Client: The target is the type IV fimbriae expression regulatory protein PilR, from Bacteroidota.

Target sequence: MKEQILVVDDEVEICLLLSGMLKKMGFAVTYAHSVSEGLEKLIENNYDIVFLDLNLPDGLGFHLIPEVKKTNPDAKVIIISAYDGNVERQRASSEGASFFIPKPFNKKMIVNALEELEISHSSHNS

Starting minibinder: PTEEEKFRAHFDQILALYVELFDDLSEEEKQEKLDRMRAEAASVDFKEAKRLKADVADEIAAMNN

The predicted pose of the binder on its target:
């Protein structure tokens, strides 16, 4: 079974681009565009990795972290945010995030996060 | 910034990520592709830039499915 990734970001293009990169690395990817949609996805499935934007139309992405951890305590939460100051990074860590990626991001930053978290990223990895 | 300036900045970011989806290109080839796409986007007016972004979004969606 492929590792399952949830991407939560209100920008459709970001969801599609990040999903495309991750699918090519061999992951199964689902995306959501709001806190409420993210919660619906967490009810429907468990995820090994969650990429999470902090600014969502219906609230702060931080609110999803407890629910991610409740559904899978071993899940890795990677924050992706244009707001990359020390306060936001410290809050992300204190809420249980495993890694922080500033926007704009590139593929190397995604690969680095997965490597730092000891997660496979090859499409032919088994 | 104006509506067009915000759009073009966002489109620039989308293009930078889009070229990363081409696994068969070297980093140098990706940068060349990005430079060409940015030049094309910059050479057209706002109405046509919106059309180009829509075309890119369609390609991204197709690559995911």
């Amino acid at each position: 079974m492929k590792e399952q990734i949830l991407v939560v970001d209100d920008e459709v293009e970001i969801c599609l681009l990040l999903s495309g990169m991750l699918k090519k690395m061999g992951f199964a990817v689902t995306y959501a565009h709001s806190v409420s949609e993210g919660l619906e996805k967490l009810i429907e499935n468990n995820y090994d990795i969650v990429f999470l934007d902090l600014n969502l139309p219906d609230g702060l992405g931080f609110h999803l972290i407890p629910e991610v951890k409740k559904t899978n305590p071993d899940a890795k939460v990677i924050i992706i945010s244009a707001y990359d100051g020390n306060v936001e990074r410290q809050r992300a860590s204190s809420e249980g995030a495993s890694f922080f990626i500033p926007k704009p991001f590139n593929k190397k930053m995604i690969v680095n996060a997965l490597e730092e978290l000891e997660i496979s990223h090859s499409s032919h990895n088994s | 910034p104006t509506e067009e300036e915000k759009f073009r900045a966002h489109f620039d970011q989308i293009l930078a990520l889009y070229v990363e989806l081409f696994d068969d290109l070297s980093e140098e080839e990706k940068q060349e592709k990005l430079d060409r796409m940015r030049a094309e986007a910059a050479s057209v007016d706002f109405k046509e830039a919106k059309r180009l972004k829509a075309d890119v979004a369609d390609e991204i969606a197709a690559m995911n499915n």

All structures and effects described here are computed predictions, not measurements.

What does the binder mutation Ile60→Tyr do in the first trial?

Consultant: It is predicted to leave binding about the same. In the binder's third helix, Ile60 rests against target Leu16 and Leu17. Tyrosine keeps only the Leu17 contact, while binder Gln13 picks up target Ile14, so loss and gain may offset each other. The starting design remains the incumbent, the best so far and the base for the next mutation.

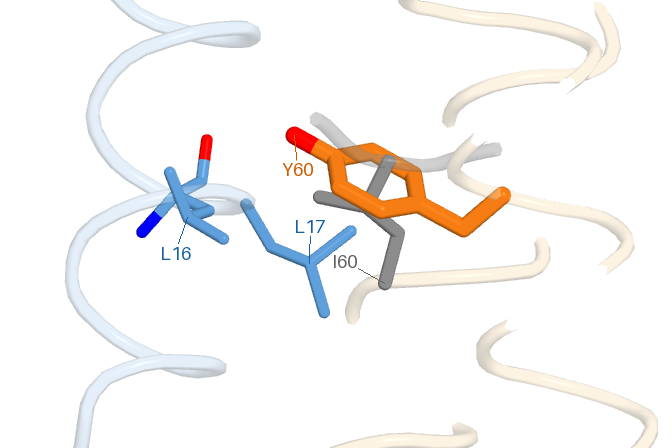
Ile60→Tyr beside target Leu16 and Leu17, with the old side chain in gray, the new one in orange and target residues in blue. Each close-up shows one of several predicted models, with close polar atoms joined by dashes; the text goes by what most predictions agree on, which may be fewer bonds.

Client: What about Met63→Leu, in the same helix?

Consultant: Predicted binding hardly changes. Neither side chain holds a lasting contact with the target, which probably explains the indifference. Binder Gln13 again reaches target Ile14, but the mutation is not kept.

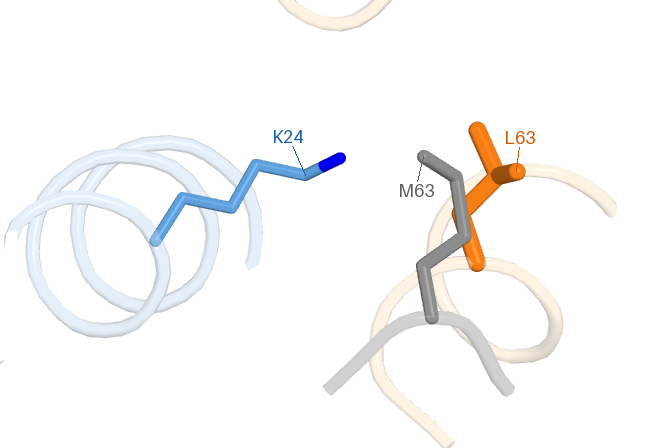
Met63→Leu, shown with target Lys24.

Client: And Leu17→Arg together with Lys53→Glu?

Consultant: The pair is predicted to destabilize the complex severely. Binder Leu17, in the first helix, nestles against target Leu17, Met21, Phe105 and Asn106, while binder Lys53, in the third, only grazes target Glu13. The variant cannot be placed reliably. A charge in that largely hydrophobic patch could be costly, though either mutation may contribute.

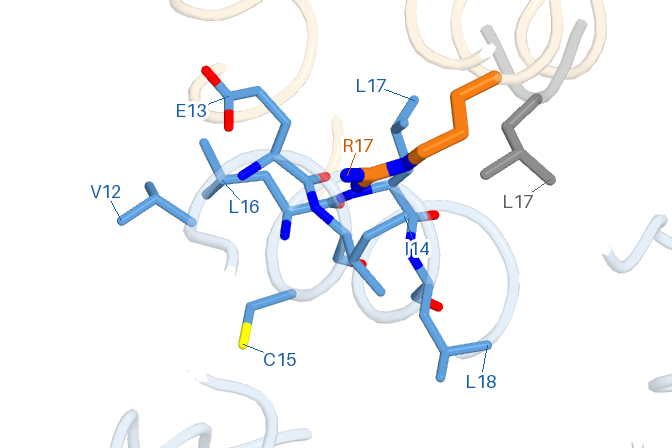
Leu17→Arg overlaid on the incumbent's pose, near target Glu13, Ile14, Leu16 and Leu17.

Client: How does Leu17→Asn fare alone?

Consultant: Binding is predicted to hold level, so the incumbent stays. Asparagine still touches target Leu17 and Met21, and its amide hydrogen-bonds to the backbone of target Phe105. Elsewhere, binder Ala61 meets target Leu16, and binder Leu21 trades its contact with target Leu17 for a backbone hydrogen bond to target Lys24. These gains may repay the lost packing.

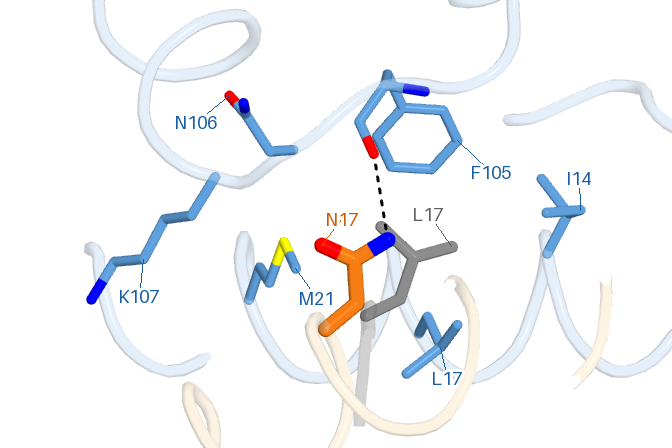
Leu17→Asn among target Leu17, Met21, Phe105 and Asn106.

Client: What happens with His10→Ser and Glu20→Lys?

Consultant: Together they are predicted to diminish binding sharply. In the incumbent's first helix, His10 hydrogen-bonds to target Glu11, and Glu20 lies against target Lys107. The variant's contacts are uncertain, but serine may be too short to reach the glutamate, and the new lysine would face another positive charge.

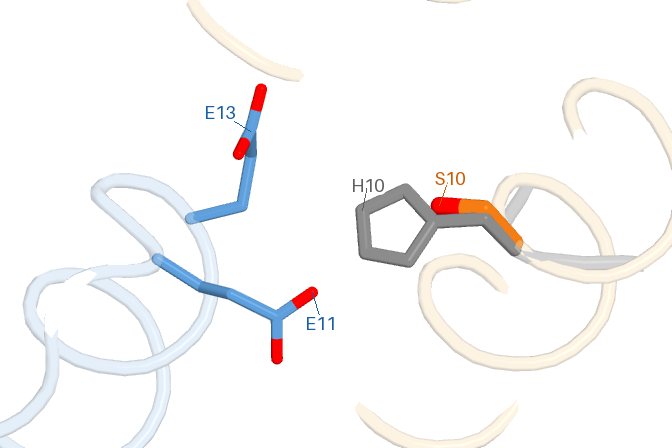
His10→Ser overlaid on the incumbent's pose, with target Glu11 and Glu13.

Client: How about Leu17→Glu with Lys53→Leu?

Consultant: This trial is predicted to destabilize the complex greatly, and it yields no dependable arrangement. A carboxylate would plausibly pay to shed water beside target Leu17, Met21 and Phe105, where the neutral asparagine is tolerated. Losing the binder's lysine near target Glu13 may also matter.

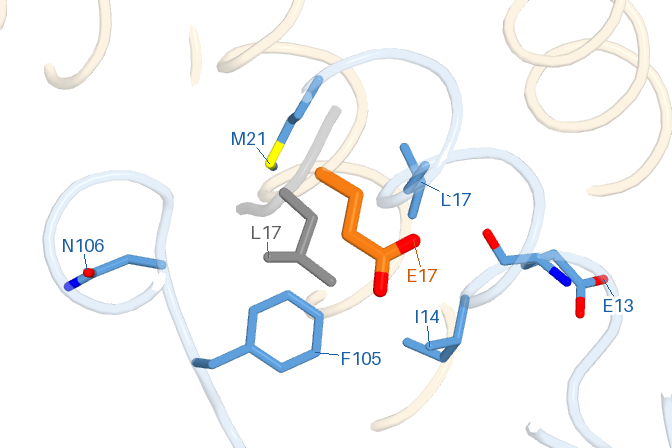
Leu17→Glu overlaid on the incumbent's pose, facing target Leu17, Met21 and Phe105.

Client: What do Leu21→Glu and Asp23→Trp do?

Consultant: They are predicted to diminish binding. Binder Leu21, in the first helix, touches target Leu17 and Gly20, and binder Asp23, in the following loop, only brushes target Lys24. With the variant's position unresolved, the contacts cannot show which mutation is responsible.

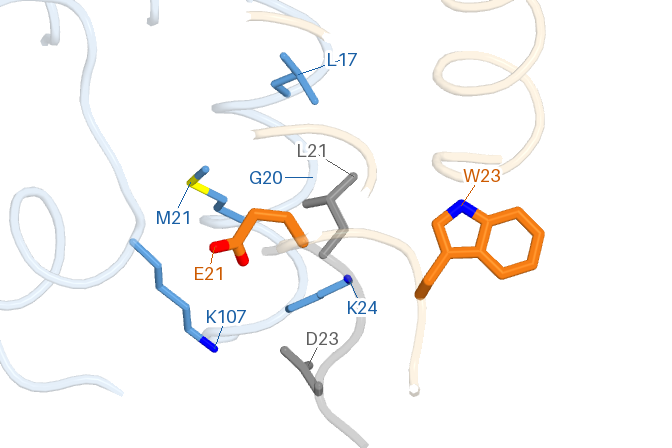
Leu21→Glu and Asp23→Trp, with target Leu17, Gly20, Met21 and Lys24.

Client: And Glu20→Asp by itself?

Consultant: That is predicted to destabilize the complex. Aspartate keeps the charge but is one methylene shorter, so reach toward target Lys107 may be what glutamate provides. This remains an inference, as the variant has no trustworthy placement.

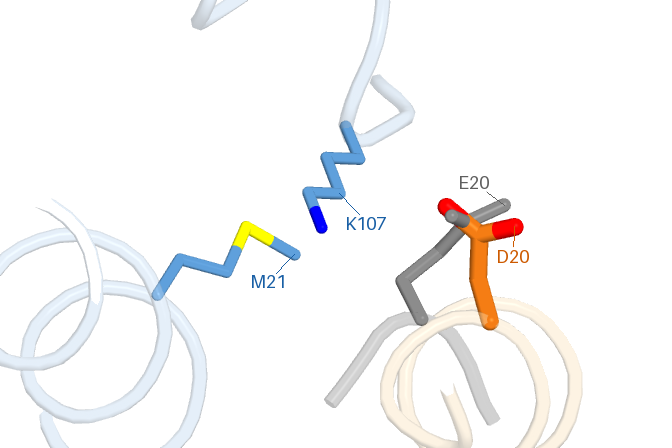
Glu20→Asp, with target Met21 and Lys107.

Client: What comes of Leu17→Phe plus Lys53→Tyr?

Consultant: The combination is predicted to diminish binding steeply. How it docks is unclear. Phenylalanine is hydrophobic, but its ring may not fit leucine's space beside target Met21 and Phe105. However, every severe loss involving binder position 17 also replaces binder Lys53, so the two effects stay entangled.

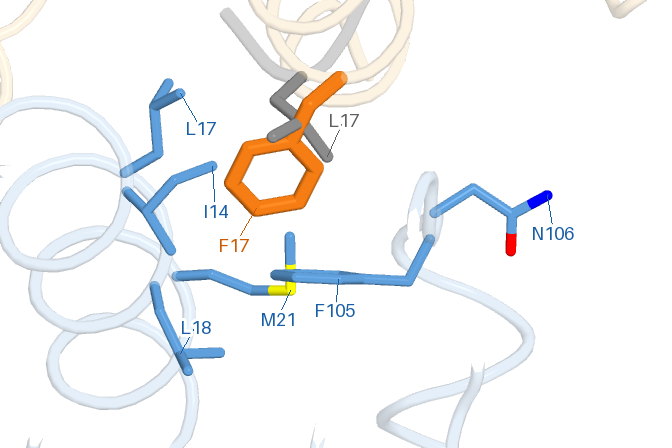
Leu17→Phe amid target Ile14, Leu17, Met21 and Phe105.

Client: What about Ile14→Tyr and Glu20→Tyr?

Consultant: These are predicted to destabilize the complex strongly. Binder Ile14, in the first helix, fits against target Glu13, Ile14 and Leu17, where tyrosine could be too bulky. The other mutation removes the acid beside target Lys107. No reliable structure is available to distinguish these explanations.

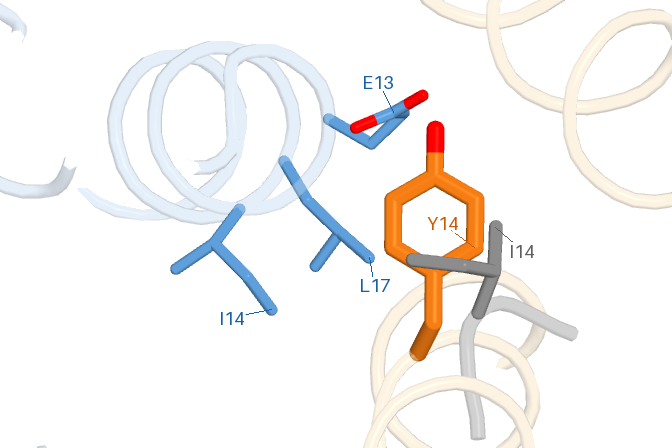
Ile14→Tyr beside target Glu13, Ile14 and Leu17.

Client: How does Glu27→Gln compare with the incumbent?

Consultant: The complex is predicted to be about as stable. This second-helix position has no persistent target contact with either residue. Binder Leu21 slips off target Leu17 at no evident cost, and the incumbent stands.

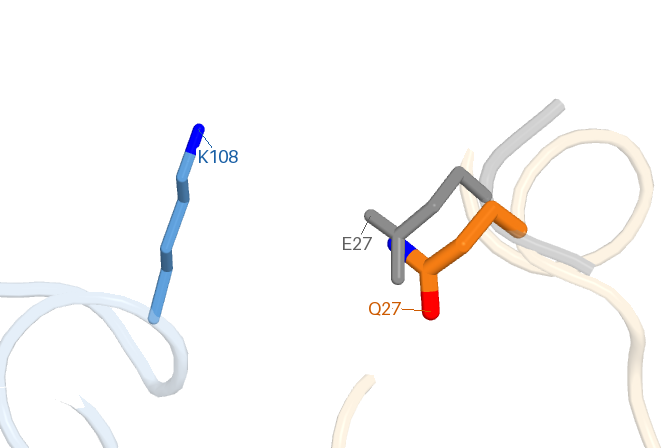
Glu27→Gln, shown with target Lys108.

Client: And Asp23→Trp paired with Asn64→Ala?

Consultant: Predicted binding is essentially unchanged, so neither is kept. Tryptophan leans on target Lys24, which aspartate scarcely reaches. In the third helix, alanine gives up asparagine's hydrogen bond to the backbone of target Leu16 and makes a nonpolar contact with that residue. Added packing may balance the missing bond.

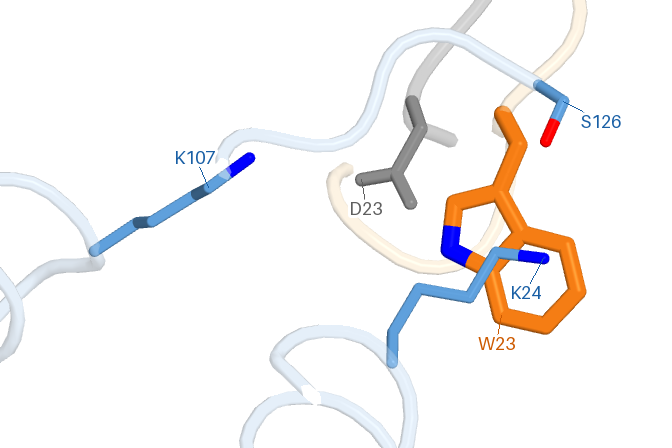
Asp23→Trp, with target Lys24 and Lys107.

Client: What does Lys33→Gln do?

Consultant: It is predicted to have no clear effect on binding. Neither residue at this second-helix site engages the target steadily. Binder Tyr18 gains a contact with target Leu17, but the incumbent stays.

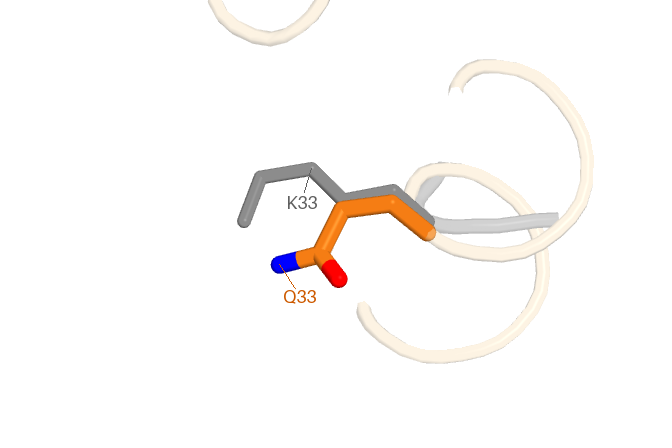
Lys33→Gln, with no target residue close enough to be drawn.

Client: How about Ile60→Met with Asn64→Leu?

Consultant: They are predicted to diminish binding. The pair replaces a branched side chain lying on target Leu16 and Leu17 with a flexible one, and removes the hydrogen bond to the target backbone. The new contacts are unresolved. Since the alanine variant also lacks that bond yet holds level, side-chain shape may matter more.

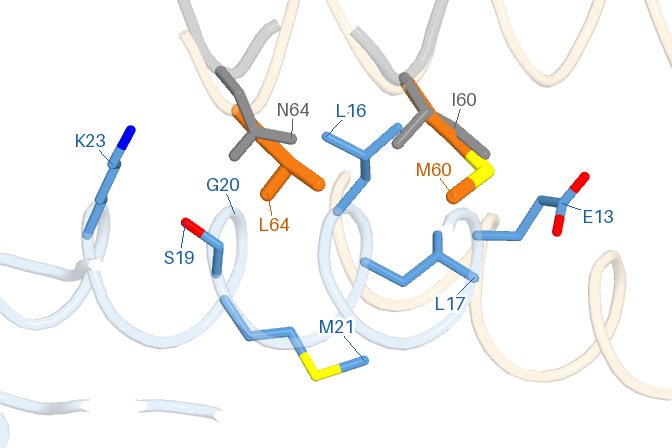
Ile60→Met and Asn64→Leu overlaid on the incumbent's pose, near target Leu16, Leu17 and Gly20.

Client: And Leu17→Met with Asn64→Thr?

Consultant: This pairing is predicted to destabilize the complex. Methionine may fit the patch around target Met21 and Phe105 less snugly than leucine, and threonine may miss the backbone of target Leu16. The variant's geometry is too uncertain to tell.

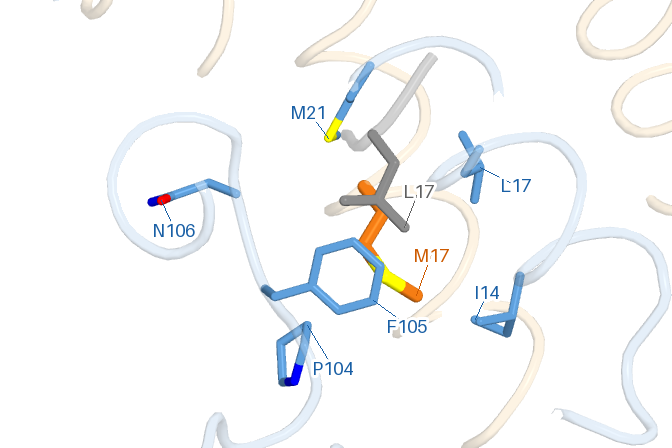
Leu17→Met among target Leu17, Met21, Phe105 and Asn106.

Client: What happens with Ala57→Val and Asn64→His?

Consultant: They are predicted to stabilize the complex, and this variant becomes the incumbent. In the third helix, valine reaches target Glu13, whereas alanine has no regular partner. Histidine preserves the hydrogen bond to the backbone of target Leu16 and also rests against that residue. Binder Leu21 leaves target Leu17 and gains a backbone hydrogen bond to target Lys24. Extra packing from either mutation could explain the benefit.

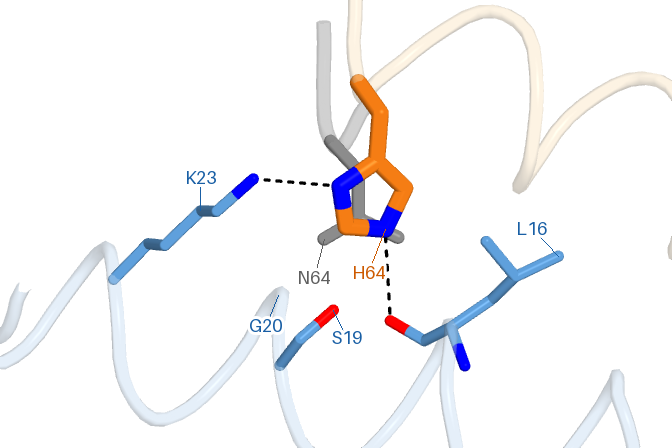
Asn64→His, with target Leu16, Ser19, Gly20 and Lys23.

Client: On that design, what do Leu21→Glu and Val57→Lys do?

Consultant: They are predicted to boost binding greatly, and both carry forward. Binder Leu21 touches target Gly20, Met21 and Lys24, whereas glutamate lies against target Leu17. Lysine retains valine's contact with target Glu13 and brings a complementary charge. Binder Gln13 gains target Ile14 and Phe105, hydrogen-bonding to the latter's backbone. Meanwhile, binder Ile14 loses target Leu17, and binder Leu17 loses target Met21 and Asn106.

The interface seems to resettle, and neither mutation can take sole credit. Leu21→Glu also appears in a losing pair, so context probably matters.

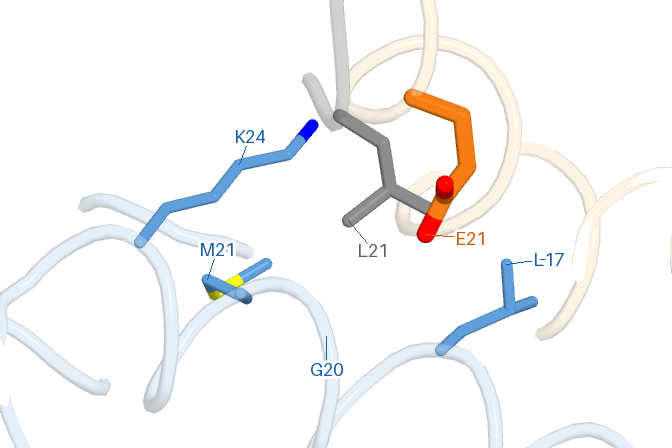
Leu21→Glu beside target Leu17, Gly20, Met21 and Lys24.

Client: What about Asp23→Leu?

Consultant: It is predicted to destabilize the complex severely. In this incumbent, binder Asp23 forms a salt bridge with target Lys24, which leucine only skims. Losing that bridge apparently outweighs both a new one from binder Lys53 to target Glu11 and relief of the like-charge approach between binder Lys30 and target Lys107. The earlier tolerance of tryptophan here comes from a background without the Asp23 bridge.

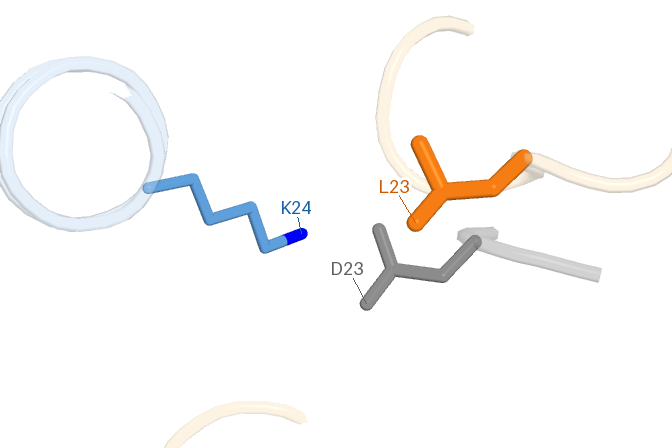
Asp23→Leu, with target Lys24.

Client: And Gln13→Trp?

Consultant: This mutation is predicted to boost binding and is kept. In the first helix, tryptophan maintains glutamine's contacts with target Ile14, Pro104 and Phe105, including the hydrogen bond to the Phe105 backbone, and extends to target Lys103. Its indole probably suits the site by combining a broad surface with a hydrogen-bond donor. Target Lys24 also gains a backbone hydrogen bond with binder Glu21 and packing from binder Asp23, though binder Ile14 loses target Glu13.

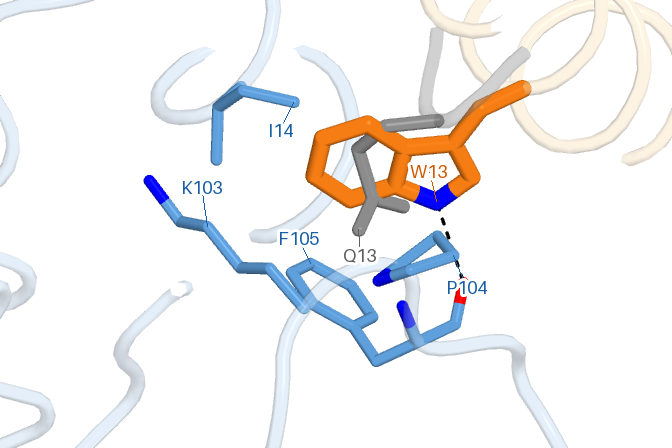
Gln13→Trp against target Ile14, Lys103, Pro104 and Phe105.

Client: Which design is best overall?

Consultant: The one carrying Gln13→Trp, Leu21→Glu, Ala57→Lys and Asn64→His, which together are predicted to boost binding greatly over the start.

Final sequence: PTEEEKFRAHFDWILALYVEEFDDLSEEEKQEKLDRMRAEAASVDFKEAKRLKADVKDEIAAMHN

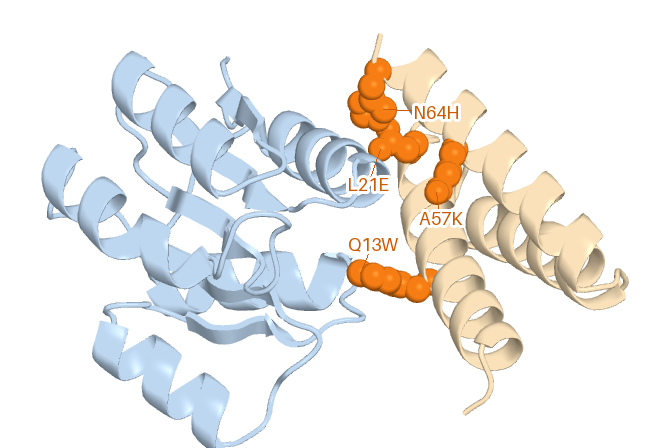
The whole final complex, with the target in pale blue, the binder in pale orange and side chains that differ from the start as orange spheres.

Client: What does this target want from a binder?

Consultant: The predictions favor a hydrophobic center supplied by the binder's first helix: Trp13 against the target loop from Lys103 to Phe105, Ile14 on target Ile14, and Leu17 on target Leu17 and Phe105. Tryptophan is the only gain isolated by a single mutation. From the third helix, Ile60 covers target Glu13, Leu16 and Leu17, and His64 adds a ring against target Leu16.

Around that center, they favor complementary polar partners: binder His10 for target Glu11, Lys57 for target Glu13, a full-length Glu20 for target Lys107, and Asp23 for target Lys24. Binder Glu21, favored alongside Lys57, touches target Leu17 and shares a backbone hydrogen bond with target Lys24.

The clearest things to avoid in the binder are shortening Glu20 and removing Asp23 once its salt bridge forms. Paired mutations also caution, less firmly, against charged or aromatic residues at position 17, tyrosine at 14, and replacing His10 or Lys53. The mutations at binder positions 27, 33 and 63, which lack steady target contacts, offer no predicted gain.